Student: The target is the plasmid stabilization system protein ParE, with this sequence: MDERVIWTDEAEDQFFNVLDYWKNRTQSYSYPIKIKEELDQRILFILENPLIGKESEIPGVRSLNFLKYFKIIYGIYKGQLVILNFWDMRQDPEGNPFS

The starting binder is a nanobody, numbered sequentially along its chain: QVQLVESGGGLVQAGGSLRLSCAASGRTIGWYDMGWFRQAPGKEREIVGAITALIGNTYYADSVRGRVTISRDYAQNTVYLQMNSLKPEDTAVYYCAANISTSGRRLTSEENYDYWGQGTQVTVSS

Predicted starting complex, target first:
């Protein structure tokens, strides 16, 4: 069975920037590991239940929160899960493009 | 995002050992599932082994089980493939690959890897 999870370049950058931030802030890989483990569980859950996330104003785009502060923005296109964005809501971005 | 460069290939006698290196730049190797693949002349590229992001669980193909070890060095941002008890049938170009996989599915499937090195030749003489 082919893998059905694709990360956009933007989402990959967002995810790794969050991991880098927390590794540097805590001087440890422990929290980055927890973030990754919880993300993995949510992605598996989405793959099994594609409509579980909250619908957005944009057709076909959904979101799911985990660990209270993290949000995955995703869609299903041609049977593939595409991760469009990854957000840490504790990190207030200037110009907040997602609010 | 990440660039990968393999090194350490060469000519080695059967029964010998060789350590391949995969140096990464751009991102820490710890964020990726990393795979080692090989392609012998006239054959399809096949998995040798893989190591998962962060936790570092390892998987090895049956053809090399017990003879290879994958490890990481965060300070050098490098993944290693230690190969022992080499056989002529291990002769191949060896490739390092990386994937931002969050499911752990199909670490052995080359189509799941987005970033690839150029490869390094290993030749095992009898």
């Amino acid at each position: 069975m082919d893998e059905r999870v694709i990360w956009t370049d933007e989402a990959e950058d967002q995810f790794f920037n969050v991991l880098d931030y927390w590794k540097n802030r805590t001087q440890s890989y422990s929290y980055p590991i927890k973030i990754k483990e919880e993300l993995d569980q949510r992605i598996l859950f989405i793959l099994e239940n594609p409509l579980i996330g909250k619908e957005s104003e944009i057709p076909g785009v959904r979101s799911l929160n985990f660990l209270k502060y993290f949000k995955i923005i995703y869609g299903i296109y041609k049977g593939q899960l595409v991760i469009l964005n990854f957000w840490d809501m504790r990190q207030d971005p200037e110009g907040n493009p997602f609010s | 995002q990440v660039q990968l460069v393999e090194s350490g290939g060469g000519l080695v006698q059967a029964g010998g050992s060789l350590r391949l290196s995969c140096a990464a730049s751009g991102r820490t190797i710890g964020w990726y599932d990393m795979g080692w693949f090989r392609q012998a002349p006239g054959k399809e590229r096949e998995i040798v082994g893989a190591i998962t992001a962060l936790i570092g669980n390892t998987y090895y193909a049956d053809s090399v089980r017990g003879r290879v070890t994958i490890s990481r060095d965060y300070a050098q941002n490098t993944v290693y493939l230690q190969m022992n008890s080499l056989k002529p049938e291990d002769t191949a170009v060896y490739y390092c690959a990386a994937n931002i996989s969050t499911s752990g599915r199909r670490l052995t499937s080359e189509e799941n890897y987005d970033y690839w090195g150029q490869g390094t030749q290993v030749t095992v003489s009898s």

Tutor: All structures and binding outcomes here are computed predictions, with no experiment behind them.

Student: Could you say whether S101G, in the binder's CDR3, is a favourable replacement for binding?

Tutor: Yes, it is predicted to be favourable, and this mutant becomes the running best. The starting binder has no reliable placement on the target, whereas the mutant settles with the G101 backbone hydrogen-bonded to target K36. Glycine may allow a bend or a close approach that serine hinders.

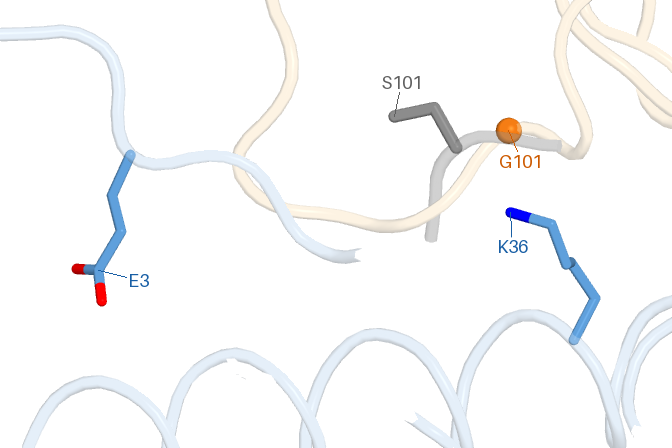
S101G with target E3 and K36, showing the old side chain in gray, the new in orange and the target's residues in blue. The close-ups each come from a single predicted structure, whose polar contacts are dashed; the discussion ignores those that don't recur across predictions.

Student: If S109D went into CDR3, would the complex be more or less stable?

Tutor: About equally stable in the prediction, so serine stays. S109 only grazes target D2, and the aspartate makes no lasting contact, which suggests a position at the fringe of the interface.

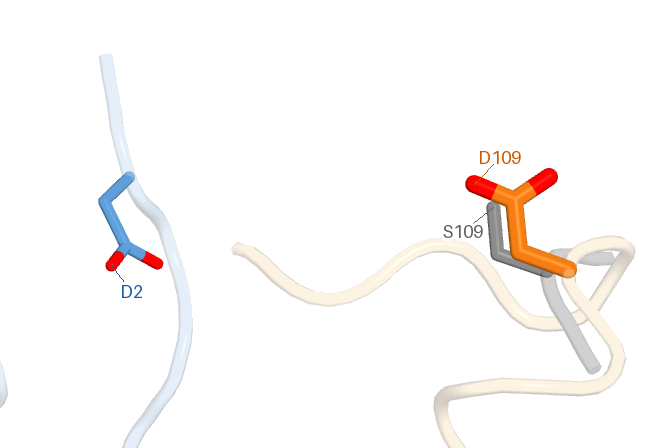
S109D beside target D2.

Student: Briefly: Y115W, in CDR3, and binding?

Tutor: No real predicted effect, and the running best stands. Y115 rests against target E12 and hydrogen-bonds to it, while tryptophan hardly reaches it. That bond appears dispensable, at least with another aromatic residue in place.

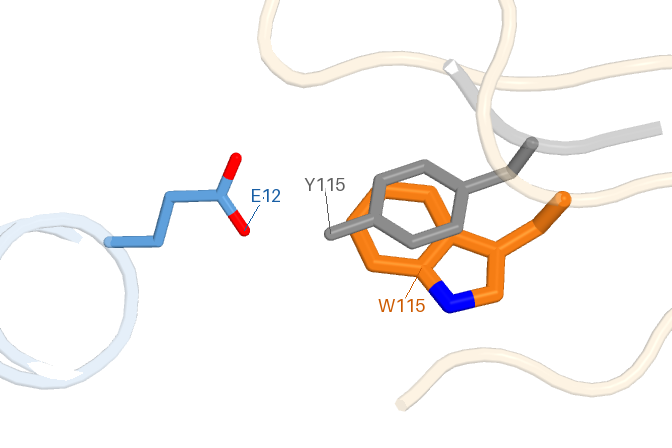
Y115W beside target E12.

Student: Should the CDR3 mutant with G104V and R105Y be considered a downgrade from the running best?

Tutor: No, it is modelled as a lateral move, and is not kept. Where glycine only brushes the target, V104 lies against target D40 and L44. Y105 leans on target V5, giving up arginine's hydrogen bond to that backbone but also removing a positive charge near target R4. Meanwhile, binder T102 loses target V5, and binder S103 loses target L44 and a bond to the D40 backbone. Gains and losses plausibly cancel.

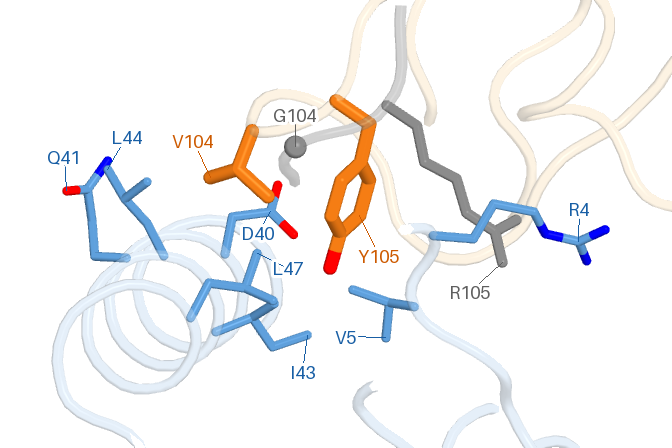
G104V and R105Y among target residues including R4, V5, D40 and L44.

Student: How would you classify the effect on binding of G104K with D114E, both in CDR3?

Tutor: Greatly decreased, by prediction. In the running best, G104 skims target D2, E3 and L44, and D114 forms a salt bridge with target R4. The mutant has no dependable placement. Lysine may crowd the loop, or the longer glutamate may misalign the bridge, but the two effects cannot be separated.

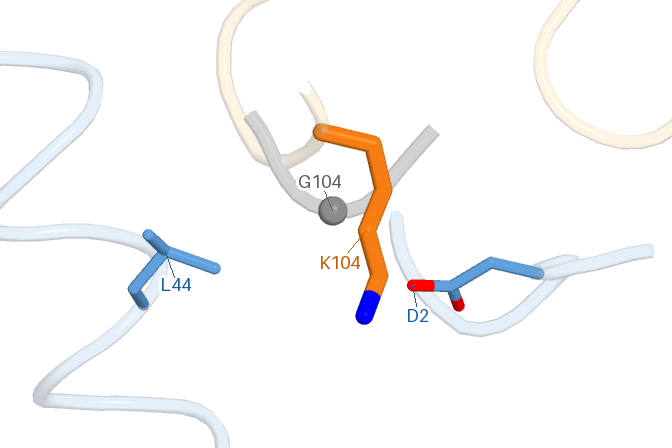
G104K with target D2 and L44.

Student: Could W31I, in CDR1, cost the binder some of its grip?

Tutor: Yes, the predicted grip loosens sharply. W31 nestles among target F16, L19, D20, K23, Y29 and P32, and hydrogen-bonds to D20. With isoleucine, no convincing complex emerges, probably because it has neither the broad ring to cover this helical surface nor a side-chain hydrogen-bond donor.

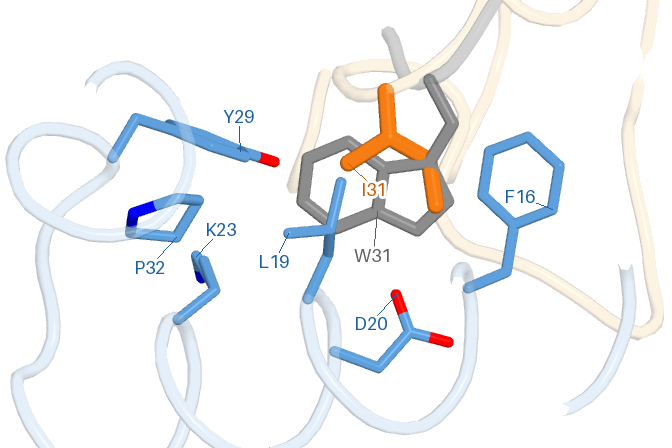
W31I with target F16, L19, D20, K23, Y29 and P32.

Student: Is L54S, in CDR2, a favourable change?

Tutor: No, it is computed to be unfavourable. L54 sits against target I33 and K36, and with serine the binder's position becomes uncertain. A small polar group is presumably a poor partner for isoleucine and the hydrocarbon stem of lysine.

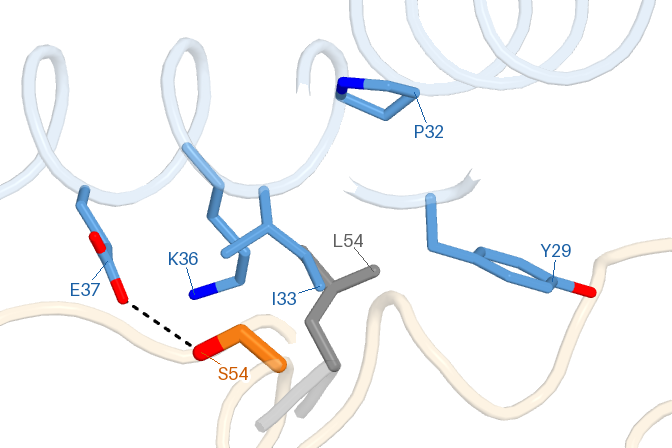
L54S with target Y29, P32, I33, K36 and E37.

Student: With L54W in CDR2 and S103N in CDR3, would the complex be more or less stable?

Tutor: Less stable in the model, with no trustworthy arrangement. The pair alters both leucine's fit against target I33 and K36 and a serine that hydrogen-bonds to target D40 and touches L44. Both newcomers are larger, so either could be crowding its site.

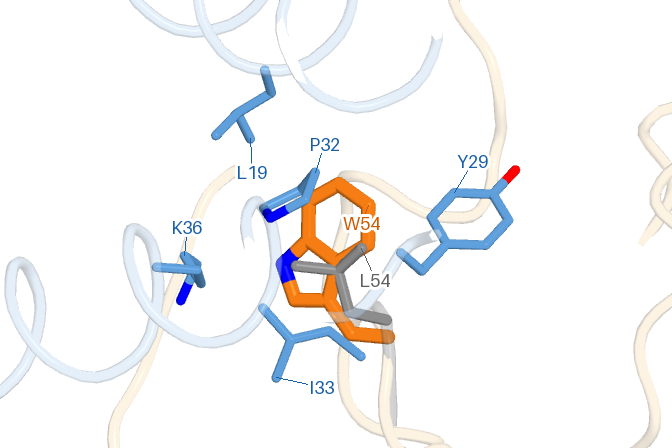
L54W with target L19, Y29, P32, I33 and K36.

Student: Briefly: Y32R in CDR1 plus I100L in CDR3, and binding?

Tutor: They severely impair predicted binding. Binder Y32 and I100 both press on target F16, and I100 also meets target W7, E12 and F15. The mutant cannot be placed reliably. A new charge and a differently branched side chain could each disturb this largely aromatic patch.

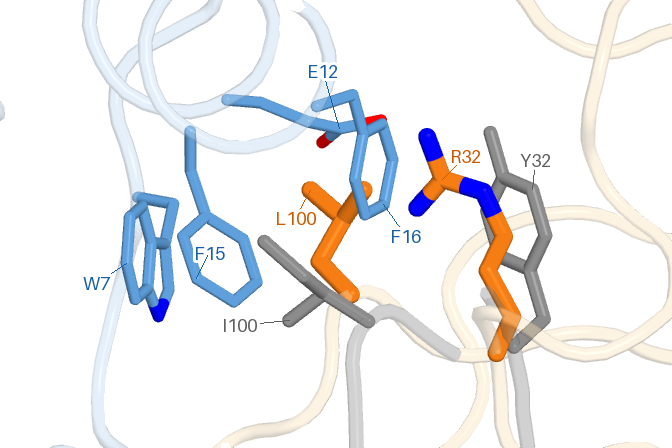
Y32R and I100L laid onto the earlier design's pose, with target W7, E12, F15 and F16.

Student: Is G101R with Y115L, both in CDR3, a downgrade from the running best?

Tutor: Yes, a large predicted downgrade. The hydrogen bonds from G101 to target K36 and from Y115 to target E12 give way to an unresolved interface. Arginine brings bulk and positive charge near that lysine, a plausible problem, though the leucine may contribute.

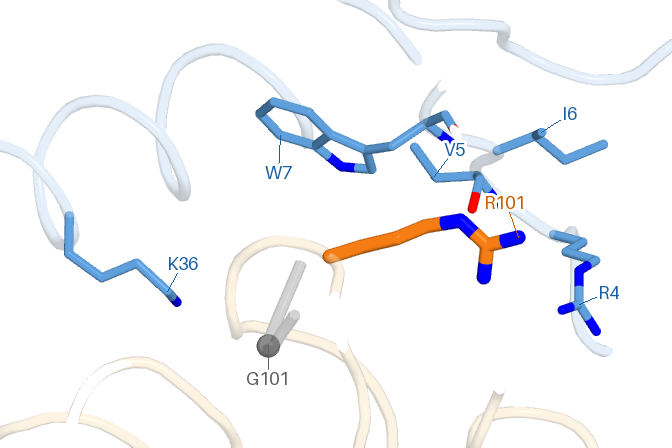
G101R laid onto the earlier design's pose, with target R4, V5, I6, W7 and K36.

Student: Is binding increased, decreased or unchanged by N112E, in CDR3?

Tutor: Essentially unchanged, as computed, so asparagine stays. N112 hydrogen-bonds to target D2, while glutamate lies against target R4 instead. This looks like an even exchange of peripheral contacts.

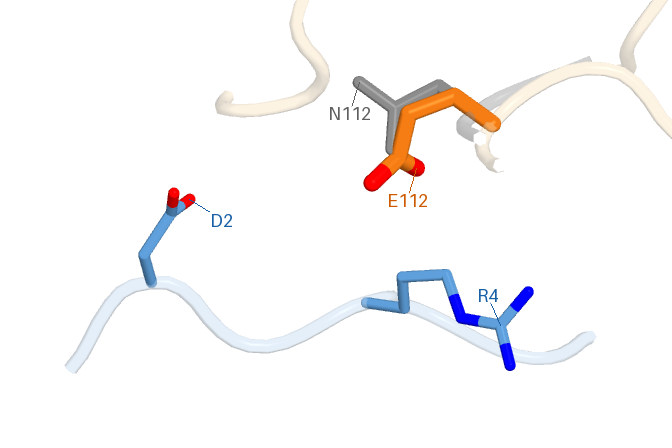
N112E with target D2 and R4.

Student: Could I100L alone cost the binder some grip?

Tutor: Yes, the modelled grip loosens. Isoleucine fits against target W7, E12, F15 and F16, whereas leucine leaves the docking in doubt. They are the same size, so shape probably matters: isoleucine branches right next to the backbone. The loss is smaller than with Y32R included, suggesting that the arginine adds harm of its own.

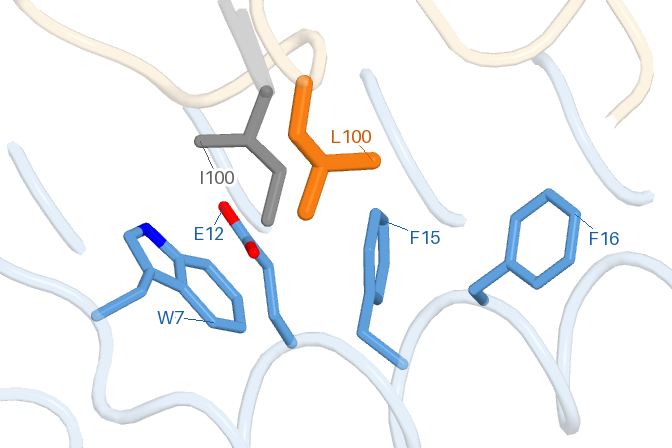
I100L with target W7, E12, F15 and F16.

Student: Could you say whether T28S in CDR1 with Y115G in CDR3 is favourable?

Tutor: It is unfavourable in the prediction, and no clear binding geometry remains. T28 makes only glancing contact with target D20 and Y29, while Y115 bonds to target E12. Removing the whole tyrosine ring is the more drastic change, but this pair does not isolate it.

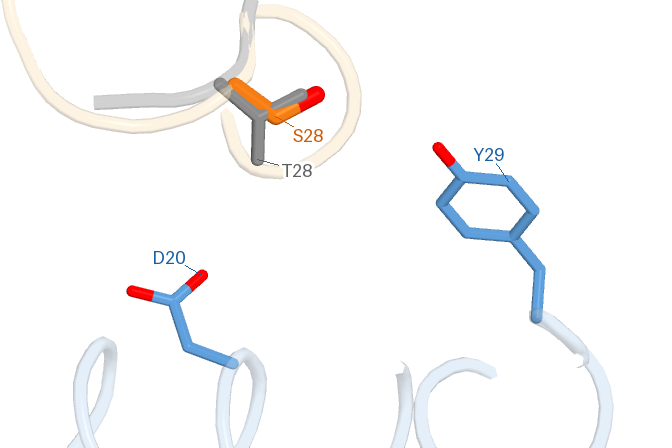
T28S laid onto the earlier design's pose, with target D20 and Y29.

Student: If G101K and Y115Q went into CDR3, would the complex be more or less stable?

Tutor: It is expected to be far less stable. The binder's links to target K36 and E12 are again involved, and the mutant finds no settled position. Both mutants with a long, positive residue at 101 fare worse than the one carrying Y115G, which points toward position 101 without proving it.

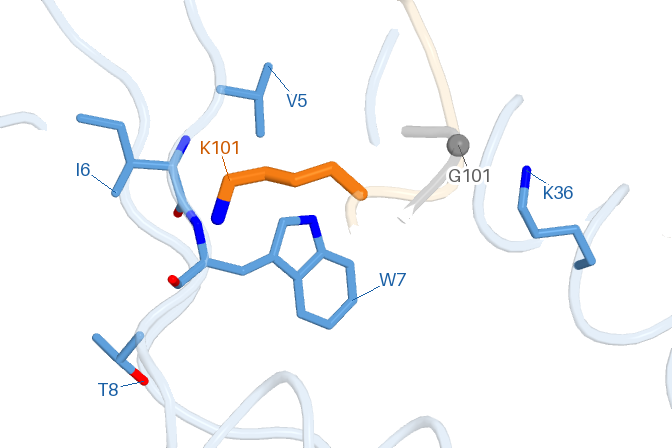
G101K laid onto the earlier design's pose, with target V5, I6, W7, T8 and K36.

Student: Briefly: L54A in CDR2 plus I100E in CDR3, and binding?

Tutor: They impair it heavily in the model, leaving no credible placement. Alanine shortens the side chain that reaches target I33 and K36, while glutamate puts a negative charge where isoleucine meets the target's aromatic rings and acidic E12. Either could be costly.

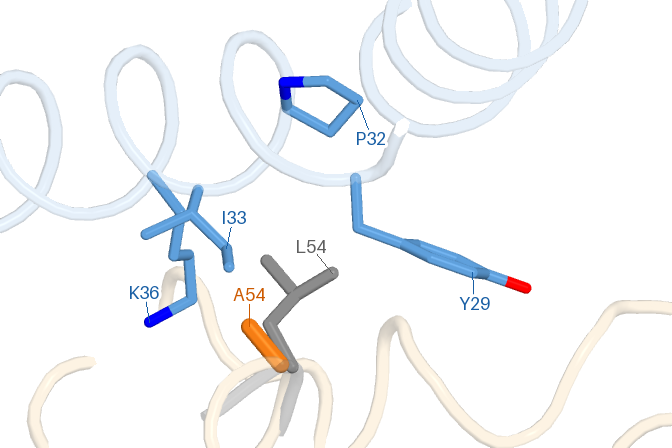
L54A laid onto the earlier design's pose, with target Y29, P32, I33 and K36.

Student: Should S103P, in CDR3, be considered a downgrade?

Tutor: No, it is a large predicted upgrade, and joins S101G in the running best. Serine hydrogen-bonds with target D40 and rests on D40 and L44. Proline gives up the hydrogen bonds, keeps both neighbours and adds target I43. Its nonpolar ring probably suits this hydrophobic side of the helix, and may also stiffen the loop in a useful shape.

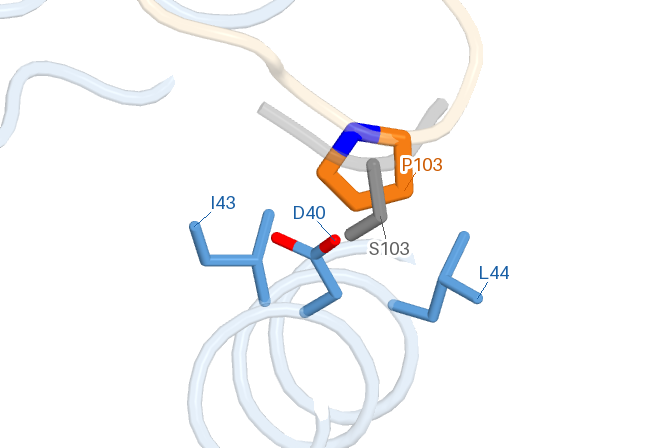
S103P with target D40, I43 and L44.

Student: How would you classify the effect on binding of T28N in CDR1 with I100V in CDR3?

Tutor: Predicted binding is increased, and both enter the running best. N28 hydrogen-bonds to target Y29, which threonine scarcely reaches. V100 keeps target W7, E12 and F16 but loses F15. Valine branches next to the backbone like isoleucine, which may explain why it is accommodated when leucine is not. Neither replacement can take the credit alone.

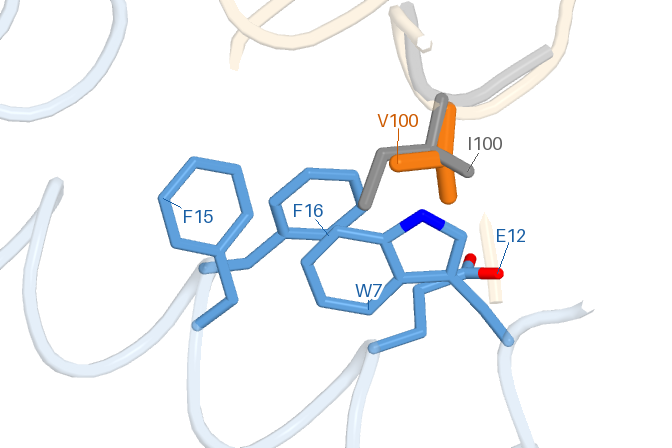
I100V with target W7, E12, F15 and F16.

Student: Could Y32M, in CDR1, cost the binder some of its grip?

Tutor: Yes, the computed grip loosens greatly. Y32 lies against target F16, and with methionine the complex is poorly defined. A flexible chain apparently cannot stand in for the ring, although that contact alone hardly explains so large a loss.

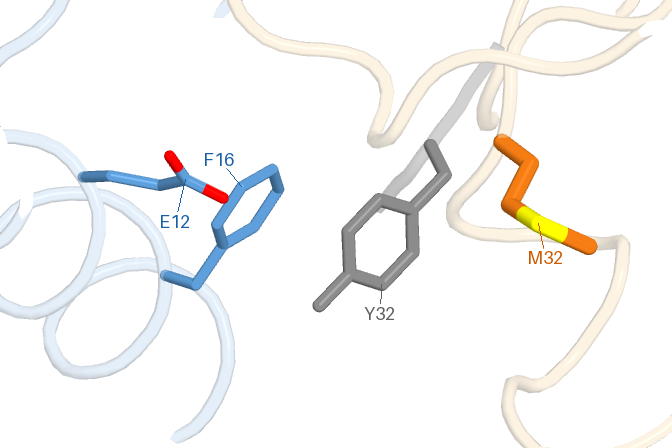
Y32M with target E12 and F16.

Student: Is R27Y in CDR1 with L54Y in CDR2 a favourable change?

Tutor: No, it is predicted to be strongly unfavourable. R27 forms salt bridges with target D13 and D20, hydrogen-bonds to N17 and lies along F16. Binder L54 meets target P32, I33 and K36. The mutant has no reliable fit. Tyrosine cannot replace arginine's charge and may be too bulky at 54, but their shares of the loss are unknown.

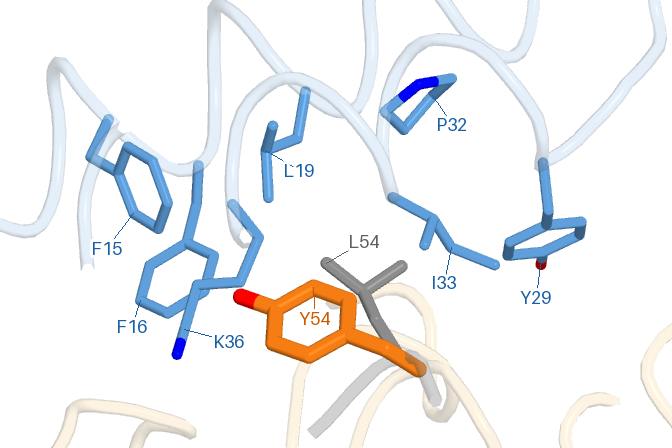
L54Y among target residues including Y29, P32, I33 and K36.

Student: Which design is best overall?

Tutor: The one carrying T28N, I100V, S101G and S103P, which has a confidently modelled interface and is predicted to bind far better than the start: QVQLVESGGGLVQAGGSLRLSCAASGRNIGWYDMGWFRQAPGKEREIVGAITALIGNTYYADSVRGRVTISRDYAQNTVYLQMNSLKPEDTAVYYCAANVGTPGRRLTSEENYDYWGQGTQVTVSS

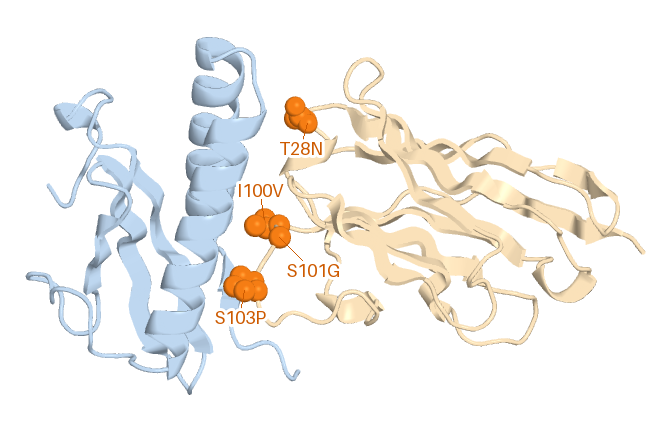
The whole final complex, with the target pale blue, the binder pale orange and side chains that differ from the start as orange spheres.

Student: What does this target want from a binder?

Tutor: In CDR1, the predictions favour arginine at 27 for target D13 and D20, tryptophan at 31 for the broad surface from target F16 to P32, and tyrosine at 32 against target F16. Asparagine at 28 offers a bond to target Y29, though its separate value is unknown. In CDR2, they favour a medium-sized hydrophobic residue, leucine, at 54.

In CDR3, they favour isoleucine or valine at 100 against target W7 and F16, glycine at 101 beside target K36, and proline at 103 on target I43 and L44. Binder positions 109 and 112 appear more forgiving, and 115 accepts tryptophan as well as tyrosine.

The predictions argue against giving up the rings at binder positions 31 and 32, and against serine at 54 or leucine at 100. With less certainty, because the evidence comes from paired replacements, they also discourage alanine or aromatic residues at 54, an acid at 100, long positive side chains at 101 and losing the arginine at 27.